# A two-helix minibinder against ribosome-binding factor A

Target, ribosome-binding factor A from Planctomycetota (possibly one domain of it): MPNRRQERMARVIKEAVSDIINNHLQDPRIEGFISVTEVKTEPDLKSAEVYISIMAENDIKQRLSYTAIQHAVGRIQALLGDYIESRYCPHLYLHLDERMKKTMETMRLIDEVSKEFKKESDTDSETESEEEEK

Starting binder, 79 residues: DEESEEAKRRRREIKQRLLQQNEEAIEKFLDAVDKLEEALKNGSNPDELRKIIKEVLKQIKKYQRIQKEYEREFREPSQ

A model of the two together, with the target as the first chain:
């Protein structure tokens, strides 16, 4: 379980990395709405795992944006030092959080299956047994 | 690009509010997804599944609306 220092540092890193990515990087490959979803600090506060979610137009643009952010991690880490009151800045390990993307794709498939249900119901059904108001 | 100090402060306040709302939306979205996964594993009845799916869709719409507002305010040239 994280202690009070880890939680405080994680919050600082979450806010700082979000601000840096959204406001202080000038790479045109960084596209989409980028959110820091989770930060896990090590107990010694020397490193942190940072999870980001990227909502982009398509998978290709998502990967380009993630790759660009990965290549900028040294810059992000340098700027992070301005947000931390300590002289030591934790080493950042960036990870892509794909949970929201995967869930949105699943919901799209569910919607498609729902349309097939309607199509099958409209085909040759004796509709007297379906007297729902909807 | 001649923003006054007051306009700059207002834009920063709006950005912070949207990012905070987005953080809450992501958390609720992921919570709804966890509930859906559990319901699918446990074979919940169709009425419960329907409610959980509606909740997930609701959170998706909230998340997408916040992202569109952010892009509209801060990524497009026009206000």
């Amino acid at each position: 379980m994280p202690n009070r220092r880890q939680e405080r540092m994680a919050r600082v890193i979450k806010e700082a990395v979000s601000d840096i990515i959204n406001n202080h990087l000038q790479d045109p490959r960084i596209e989409g709405f980028i959110s820091v979803t989770e930060v896990k600090t090590e107990p010694d506060l020397k490193s942190a795992e940072v999870y980001i979610s990227i909502m982009a137009e398509n998978d290709i643009k998502q990967r380009l944006s993630y790759t660009a952010i990965q290549h900028a991690v040294g810059r992000i880490q340098a700027l992070l030092g301005d947000y931390i009151e300590s002289r030591y800045c934790p080493h950042l390990y960036l990870h892509l959080d794909e949970r929201m993307k995967k869930t949105m794709e699943t919901m799209r498939l569910i919607d498609e299956v729902s349309k097939e249900f309607k199509k099958e119901s409209d085909t040759d059904s004796e509709t007297e047994s379906e007297e729902e108001e909807k | 690009d001649e923003e006054s100090e007051e306009a700059k402060r207002r834009r920063r306040e709006i950005k912070q509010r949207l990012l905070q709302q987005n953080e809450e939306a992501i958390e609720k979205f992921l919570d709804a997804v966890d509930k859906l996964e559990e319901a699918l594993k446990n074979g919940s009845n169709p009425d419960e599944l329907r409610k959980i799916i509606k909740e997930v869709l609701k959170q998706i719409k909230k998340y997408q609306r916040i992202q569109k507002e952010y892009e509209r305010e801060f990524r497009e040239p026009s206000q």

The site combined two helical stretches of the target, residues 14–23 and 99–111, with the strands carrying residues 33–37 and 55. Every structure and outcome here reflects a computer model's view of the interface, not a laboratory measurement.

Each candidate added mutations to the baseline, the best binder so far. The first baseline, the starting sequence, could not be placed reliably on the target.

## The binder's two helices

The first candidate replaced three aromatics, through F29I in helix 1 and Y63E and Y70E in helix 2. None had established contacts. Predicted binding went down against the baseline. The binder still had no dependable placement, so contacts offered no explanation.

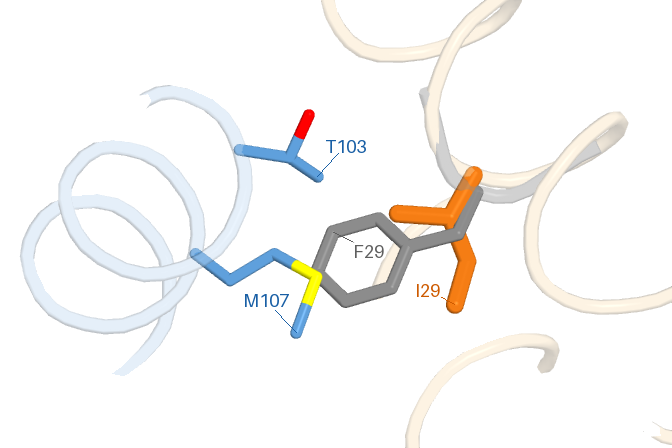
F29I near target Thr103 and Met107, with the old binder laid onto the new pose; old side chains are gray, new ones orange and target residues blue. Throughout, dashed lines are the polar contacts of just the one model drawn; the text goes by what most predictions agree on, which may be fewer bonds.

K15G and V33L in helix 1 came with I60N in helix 2, again without known contacts. Following these mutations, the complex showed impaired predicted binding. Its arrangement remained uncertain, although glycine and asparagine are generally poor helix formers.

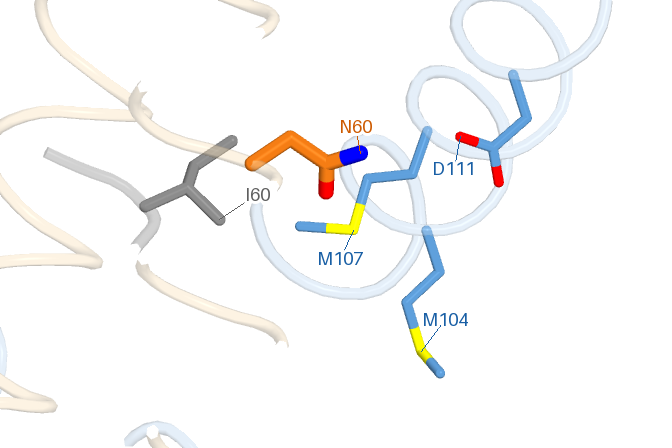
I60N with target Met104, Met107 and Asp111.

L57R put a long, positive side chain in place of a helix 2 leucine with no assignable partner. The model rated it far tighter than the baseline. A credible complex emerged, with Arg57 forming a salt bridge to target Asp111. That charge pair probably helped fix the binder in one position. L57R was carried forward.

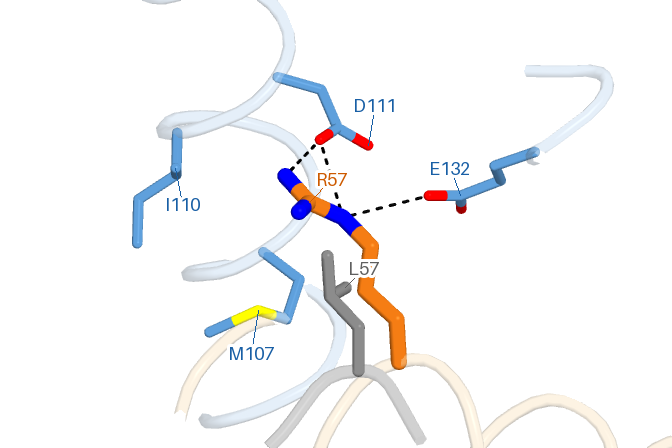
L57R with target Met107, Ile110, Asp111 and Glu132.

Next came D34N in helix 1 with R57I and K61M in helix 2. Of the old residues, only Arg57 had a consistent partner, target Asp111. Predicted binding fell sharply, and the placement became unreliable again. Losing the salt bridge was the likeliest cause, since isoleucine, like the original leucine, cannot form one, but the mutations were not separated.

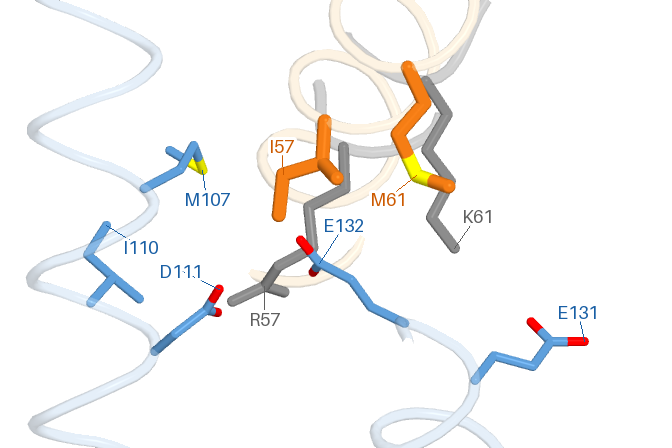
R57I and K61M, laid onto the earlier design's pose, with target Met107, Ile110, Asp111, Glu131 and Glu132.

## The face opposite target residues 99–107

L30I, V33P and I60G altered three nonpolar contacts. Binder Leu30 had rested against target Arg99 and Met100, Val33 against Thr103, and Ile60 against Met104 and Met107. The modelled complex showed impaired binding. Ile30 added target Thr37 and Pro33 kept Thr103, but Gly60 only grazed Met104. Lost packing and two helix-destabilizing residues could each have contributed.

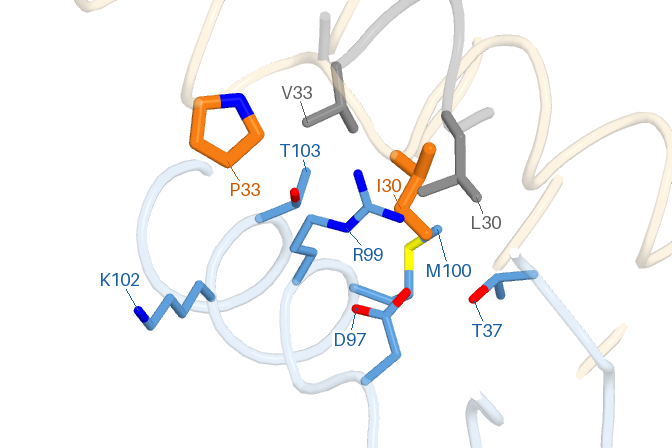
L30I and V33P with target Thr37, Arg99, Met100 and Thr103.

L18F and V33H changed helix 1, where Leu18 had brushed target Phe33 and Val33 had met target Thr103. In the prediction, this candidate was about level with the baseline, which stayed. Phe18 found no lasting partner, while His33 lay against target Arg99 and hydrogen-bonded to Thr103. Binder Glu23 also paired with target Lys14. Position 33 apparently tolerated a polar side chain, but the added contacts brought no clear gain.

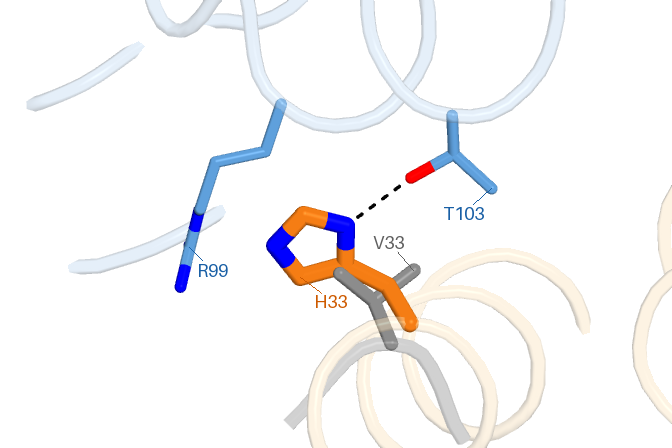
V33H with target Arg99 and Thr103.

Y63L removed a helix 2 ring that had spanned target Met55, Met100 and Met104. Predicted binding went down. Leu63 reached only Met55, while binder Phe29 lost target Met104 and binder Leu30 lost target Met100. The Glu23 bridge to target Lys14 appeared again without making up the difference. The broad ring probably held this methionine cluster together better than leucine could.

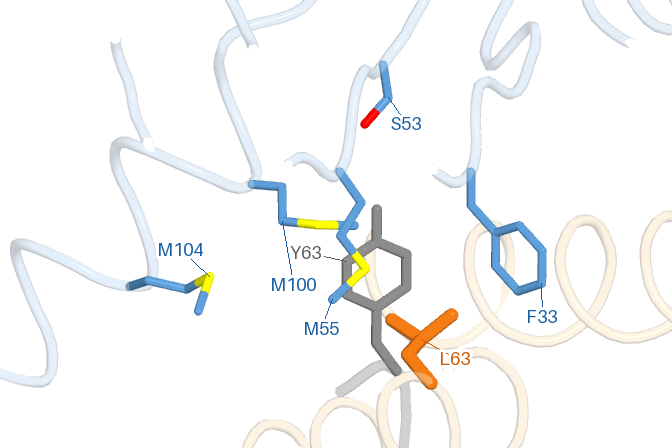
Y63L with target Phe33, Met55, Met100 and Met104.

F29K changed the helix 1 phenylalanine that had nestled among target Met100, Thr103 and Met104. Following this mutation, predicted binding was severely impaired, and no trustworthy arrangement remained. Lysine would have brought a charge into a largely nonpolar patch while removing the ring that filled it.

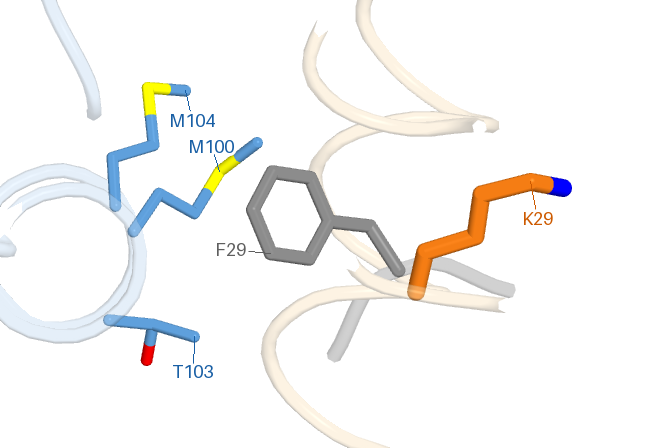
F29K, laid onto the earlier design's pose, with target Met100, Thr103 and Met104.

## The core and its strand-side border

L36A in helix 1 accompanied Q67M and R75I in helix 2. Binder Leu36 had grazed target Met107, Gln67 had leaned on Met55, and Arg75 had formed a salt bridge with Glu57. The candidate was predicted to be far looser than the baseline and could no longer be placed with confidence. The lost charge pair or the smaller side chain at 36 may have mattered, but neither was tested alone.

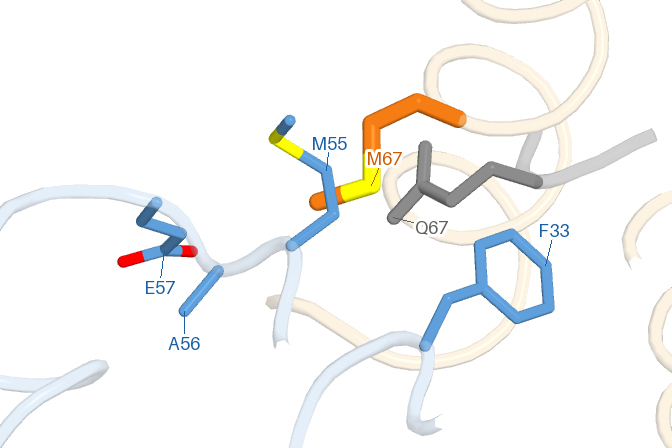
Q67M with target Phe33, Met55, Ala56 and Glu57.

K54E, Q64F and I66V all fell in helix 2. Lys54 had no regular partner, Gln64 had skimmed target Met104, and Ile66 had rested on target Phe33. Predicted binding dropped. Phe64 met Met104 more fully, Val66 retained Phe33 and Glu54 stayed unengaged, so the contacts did not explain the decline.

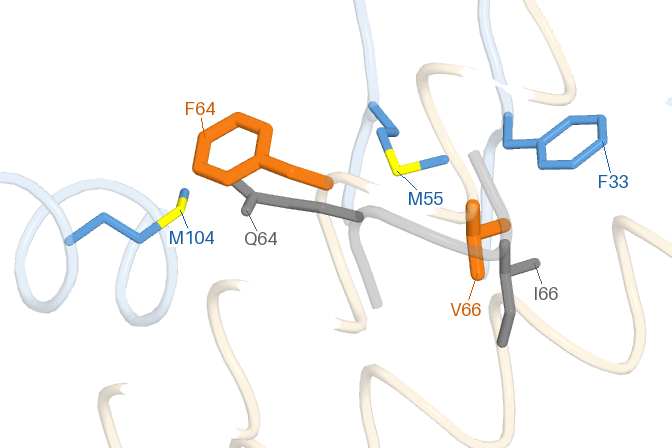
I66V and Q64F with target Phe33, Met55 and Met104.

L18E and Q67R introduced charges where the binder had brushed target Phe33 and leaned on target Met55, respectively. The complex showed impaired binding in the model. Glu18 made no lasting contact, and Arg67 traded Met55 for a hydrogen bond to the backbone of target Ala56. That bond may have been poor compensation for the lost packing.

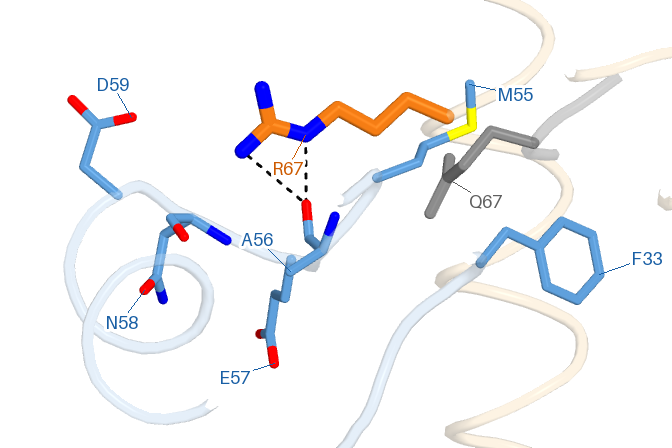
Q67R with target Phe33, Met55, Ala56 and Glu57.

N22D and V33L in helix 1 came with E69Q in helix 2. Binder Asn22 had lain against target Phe33 and hydrogen-bonded to Ser35, Val33 had met Thr103, and Glu69 had been free. The prediction was looser than the baseline. Asp22 kept Ser35 but lost Phe33, and Leu33 hardly reached Thr103. Binder positions 26 and 30 lost target Met100, and Phe29 exchanged target Met104 for Arg99. Despite new contacts from binder positions 60 and 64, the core seemed to fit less well.

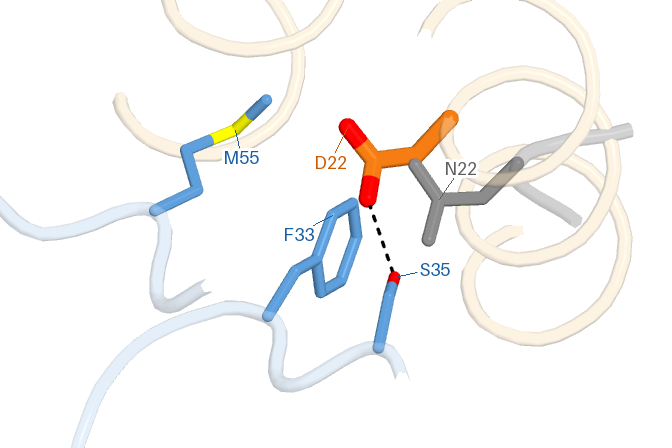
N22D with target Phe33, Ser35 and Met55.

I60F enlarged the helix 2 residue that had sat against target Met104 and Met107. Predicted binding went down. Phe60 touched Met100 and Met104 but left Met107, and binder Phe29 and Tyr63 both lost target Met104. The ring probably crowded its neighbours in a space better suited to isoleucine.

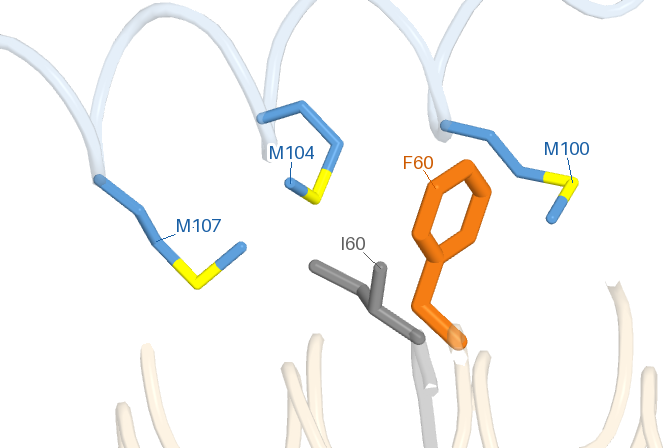
I60F with target Met100, Met104 and Met107.

I26T in helix 1 was paired with F74M in helix 2. Ile26 had contacted target Thr37 and Met100, whereas Phe74 had no stable partner. Following these mutations, the complex showed improved predicted binding. Thr26 kept Met100 and both touched and hydrogen-bonded to target Ser35. Binder Asp34 gained a salt bridge with target Arg99, while binder Gln67 left target Met55. Threonine's methyl and hydroxyl plausibly suited this border between nonpolar and polar surface, although the unengaged Met74 could have contributed indirectly. Both mutations joined the baseline.

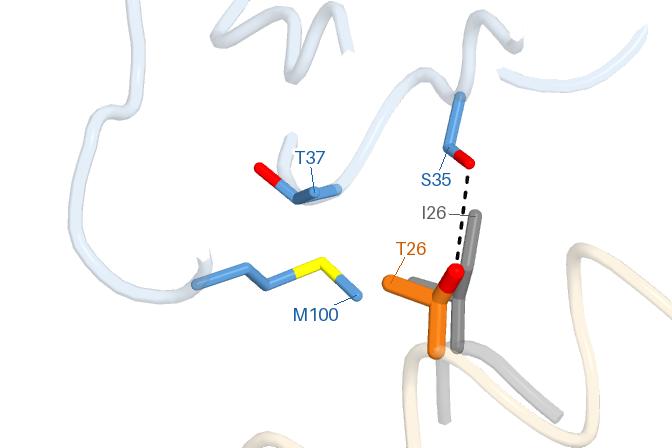
I26T with target Ser35, Thr37 and Met100.

Q16N and N22W in helix 1 accompanied Q67F in helix 2. Binder Gln16 had grazed target Asn23, and binder Asn22 and Gln67 had both touched target Phe33. Asn22 had also hydrogen-bonded to target Ser35 and the Ile34 backbone. The model judged this candidate far looser. Asn16 lost contact, Trp22 covered target Phe33 and Met55 without either hydrogen bond, and Phe67 moved to target residues 55–57. Binder Glu23 bonded to target Ser18, but binder Glu71 came close to the like-charged target Glu57. The extra aromatic surface apparently could not offset the missing bonds and possible repulsion.

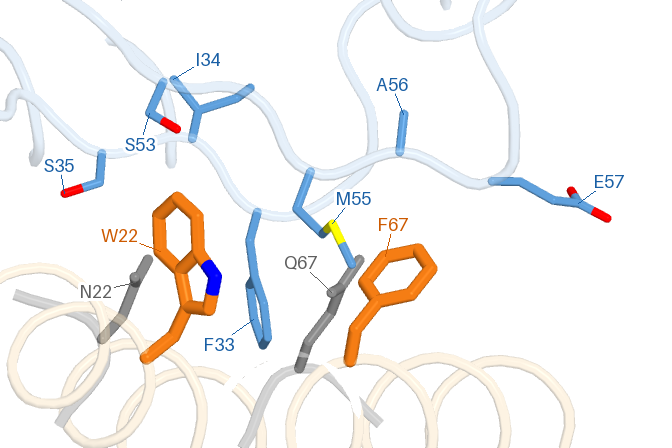
N22W and Q67F with target Phe33, Ile34, Ser35, Met55 and Glu57.

L18K and F29Y in helix 1 came with Q64E in helix 2. Leu18 and Gln64 had made only glancing contacts, with target Phe33 and Met104 respectively, while Phe29 had sat among target Met100, Thr103 and Met104. Predicted binding fell steeply, and the placement became uncertain. A buried hydroxyl at 29 would fit the earlier result with lysine, but the two new charges could also have been responsible.

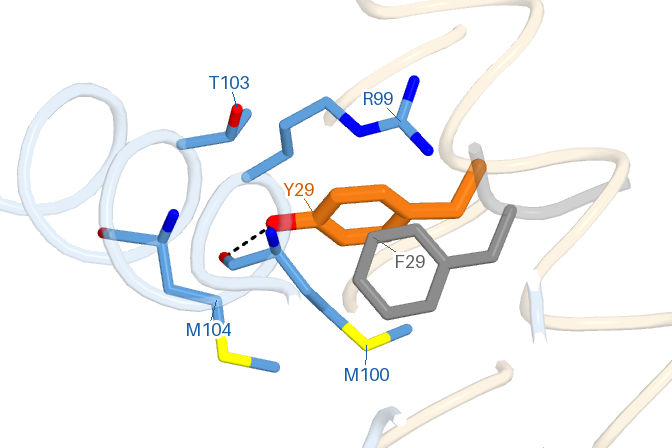
F29Y with target Arg99, Met100, Thr103 and Met104.

## The edge along the target's N-terminal helix

Q16N and L19I changed helix 1 residues that had, respectively, grazed target Asn23 and rested on target Asn22. The complex showed impaired predicted binding. Yet Asn16 hydrogen-bonded to target Asn23, Ile19 kept target Asn22, binder Lys15 settled against that same residue, and binder Glu23 bonded to target Ser18. The contacts left the loss unexplained.

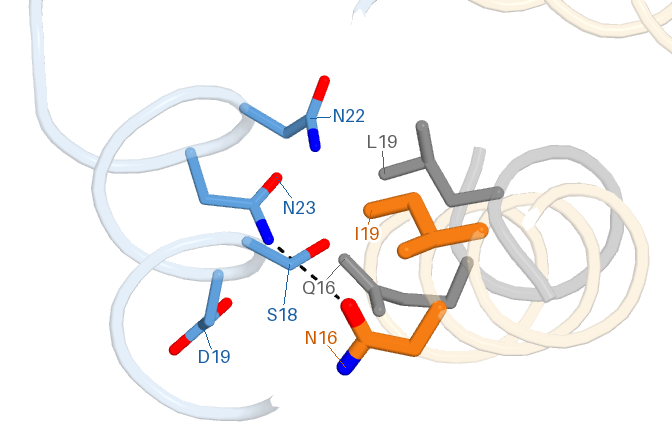
L19I and Q16N with target Ser18, Asp19, Asn22 and Asn23.

K15Y and E23D in helix 1 were combined with Q67W in helix 2. Binder Lys15 had hydrogen-bonded to target Asn23 and the Asn22 backbone, Glu23 had skimmed Lys14, and Gln67 had touched Phe33. The model rated this looser than the baseline. Tyr15 bonded to target Asn22 and touched Phe33 but lost Asn23, and Asp23 bonded to target Ser35. Trp67 spread over target Gly32 and residues 55–57, with binder Tyr70 also reaching Gly32. The bulky rings may have distorted the fit, though no single cause was isolated.

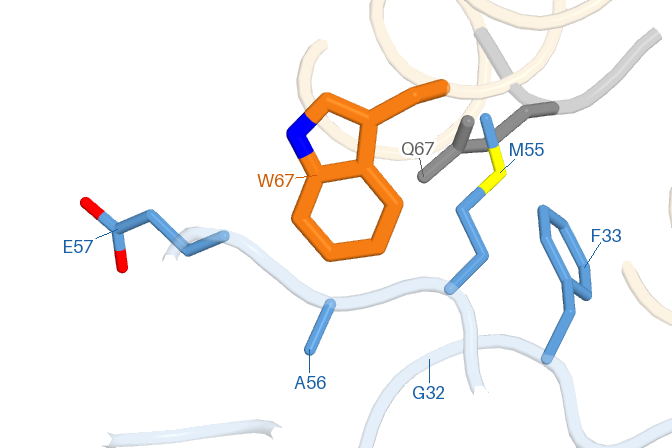
Q67W with target Gly32, Phe33, Met55, Ala56 and Glu57.

Q16N and L19I returned, now with E23L. The old binder residues had grazed target Asn23, rested on target Asn22 and skimmed target Lys14, respectively. Predicted binding went up. Asn16 and Ile19 made the same contacts as when the pair was tried alone, while Leu23 lay across target Lys14, Glu15 and Ser18. Binder Thr26 reached target Thr37, and binder Tyr63 and Tyr70 hydrogen-bonded to target Ser35 and Asn22, respectively.

Because the pair alone had lost ground, E23L made the difference in this background. Leucine probably covered the carbon-rich stems of the target's charged side chains, and it removed an acid from beside target Glu15. All three mutations were kept.

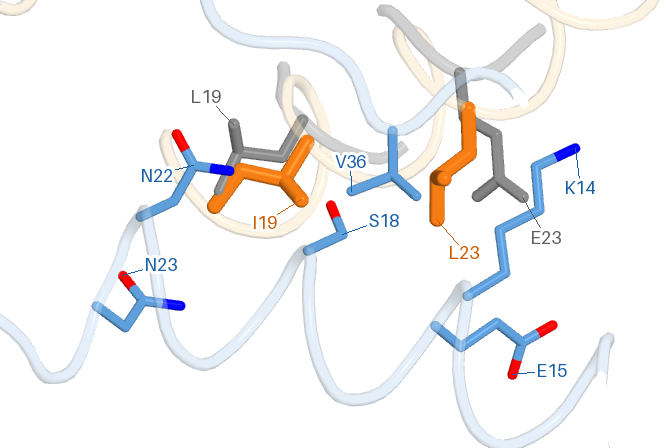
E23L and L19I with target Lys14, Glu15, Ser18, Asn22 and Asn23.

## What the target wants from a binder

The best design carried Q16N, L19I, E23L, I26T, L57R and F74M. It had a confidently modelled interface and far better predicted binding than the start.

Its sequence: DEESEEAKRRRREIKNRLIQQNLEATEKFLDAVDKLEEALKNGSNPDELRKIIKEVRKQIKKYQRIQKEYEREMREPSQ

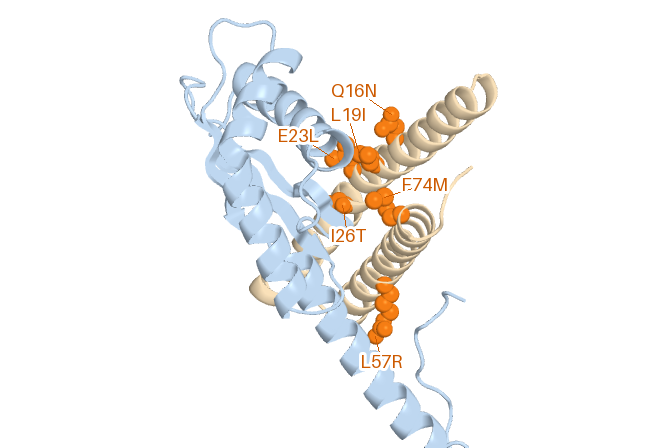
The whole final complex, with the target pale blue, the binder pale orange and side chains that differ from the start as orange spheres.

The predictions favored a closely fitted nonpolar core over target Met100, Thr103, Met104 and Met107, with phenylalanine at binder position 29, isoleucine at 60 and tyrosine at 63. Binder Leu30, Val33, Ile53 and Val56 extended that surface. Beside it, arginine at 57, paired with target Asp111, gave the largest predicted gain.

Along the target's strands, the predictions favored compact hydrogen-bonding residues, binder Asn22 and Thr26, although that evidence came from grouped mutations. Against the target's N-terminal helix, they favored leucine at binder position 23 despite its charged surroundings.

They disfavored a charge at binder position 29, a bulky ring at 60, loss of the ring at 63 and loss of the positive charge at 57. Every candidate that replaced binder Asn22 or Gln67 also fared worse, always alongside other mutations. Additional contacts were no guarantee of better predicted binding, especially when they displaced existing packing or hydrogen bonds.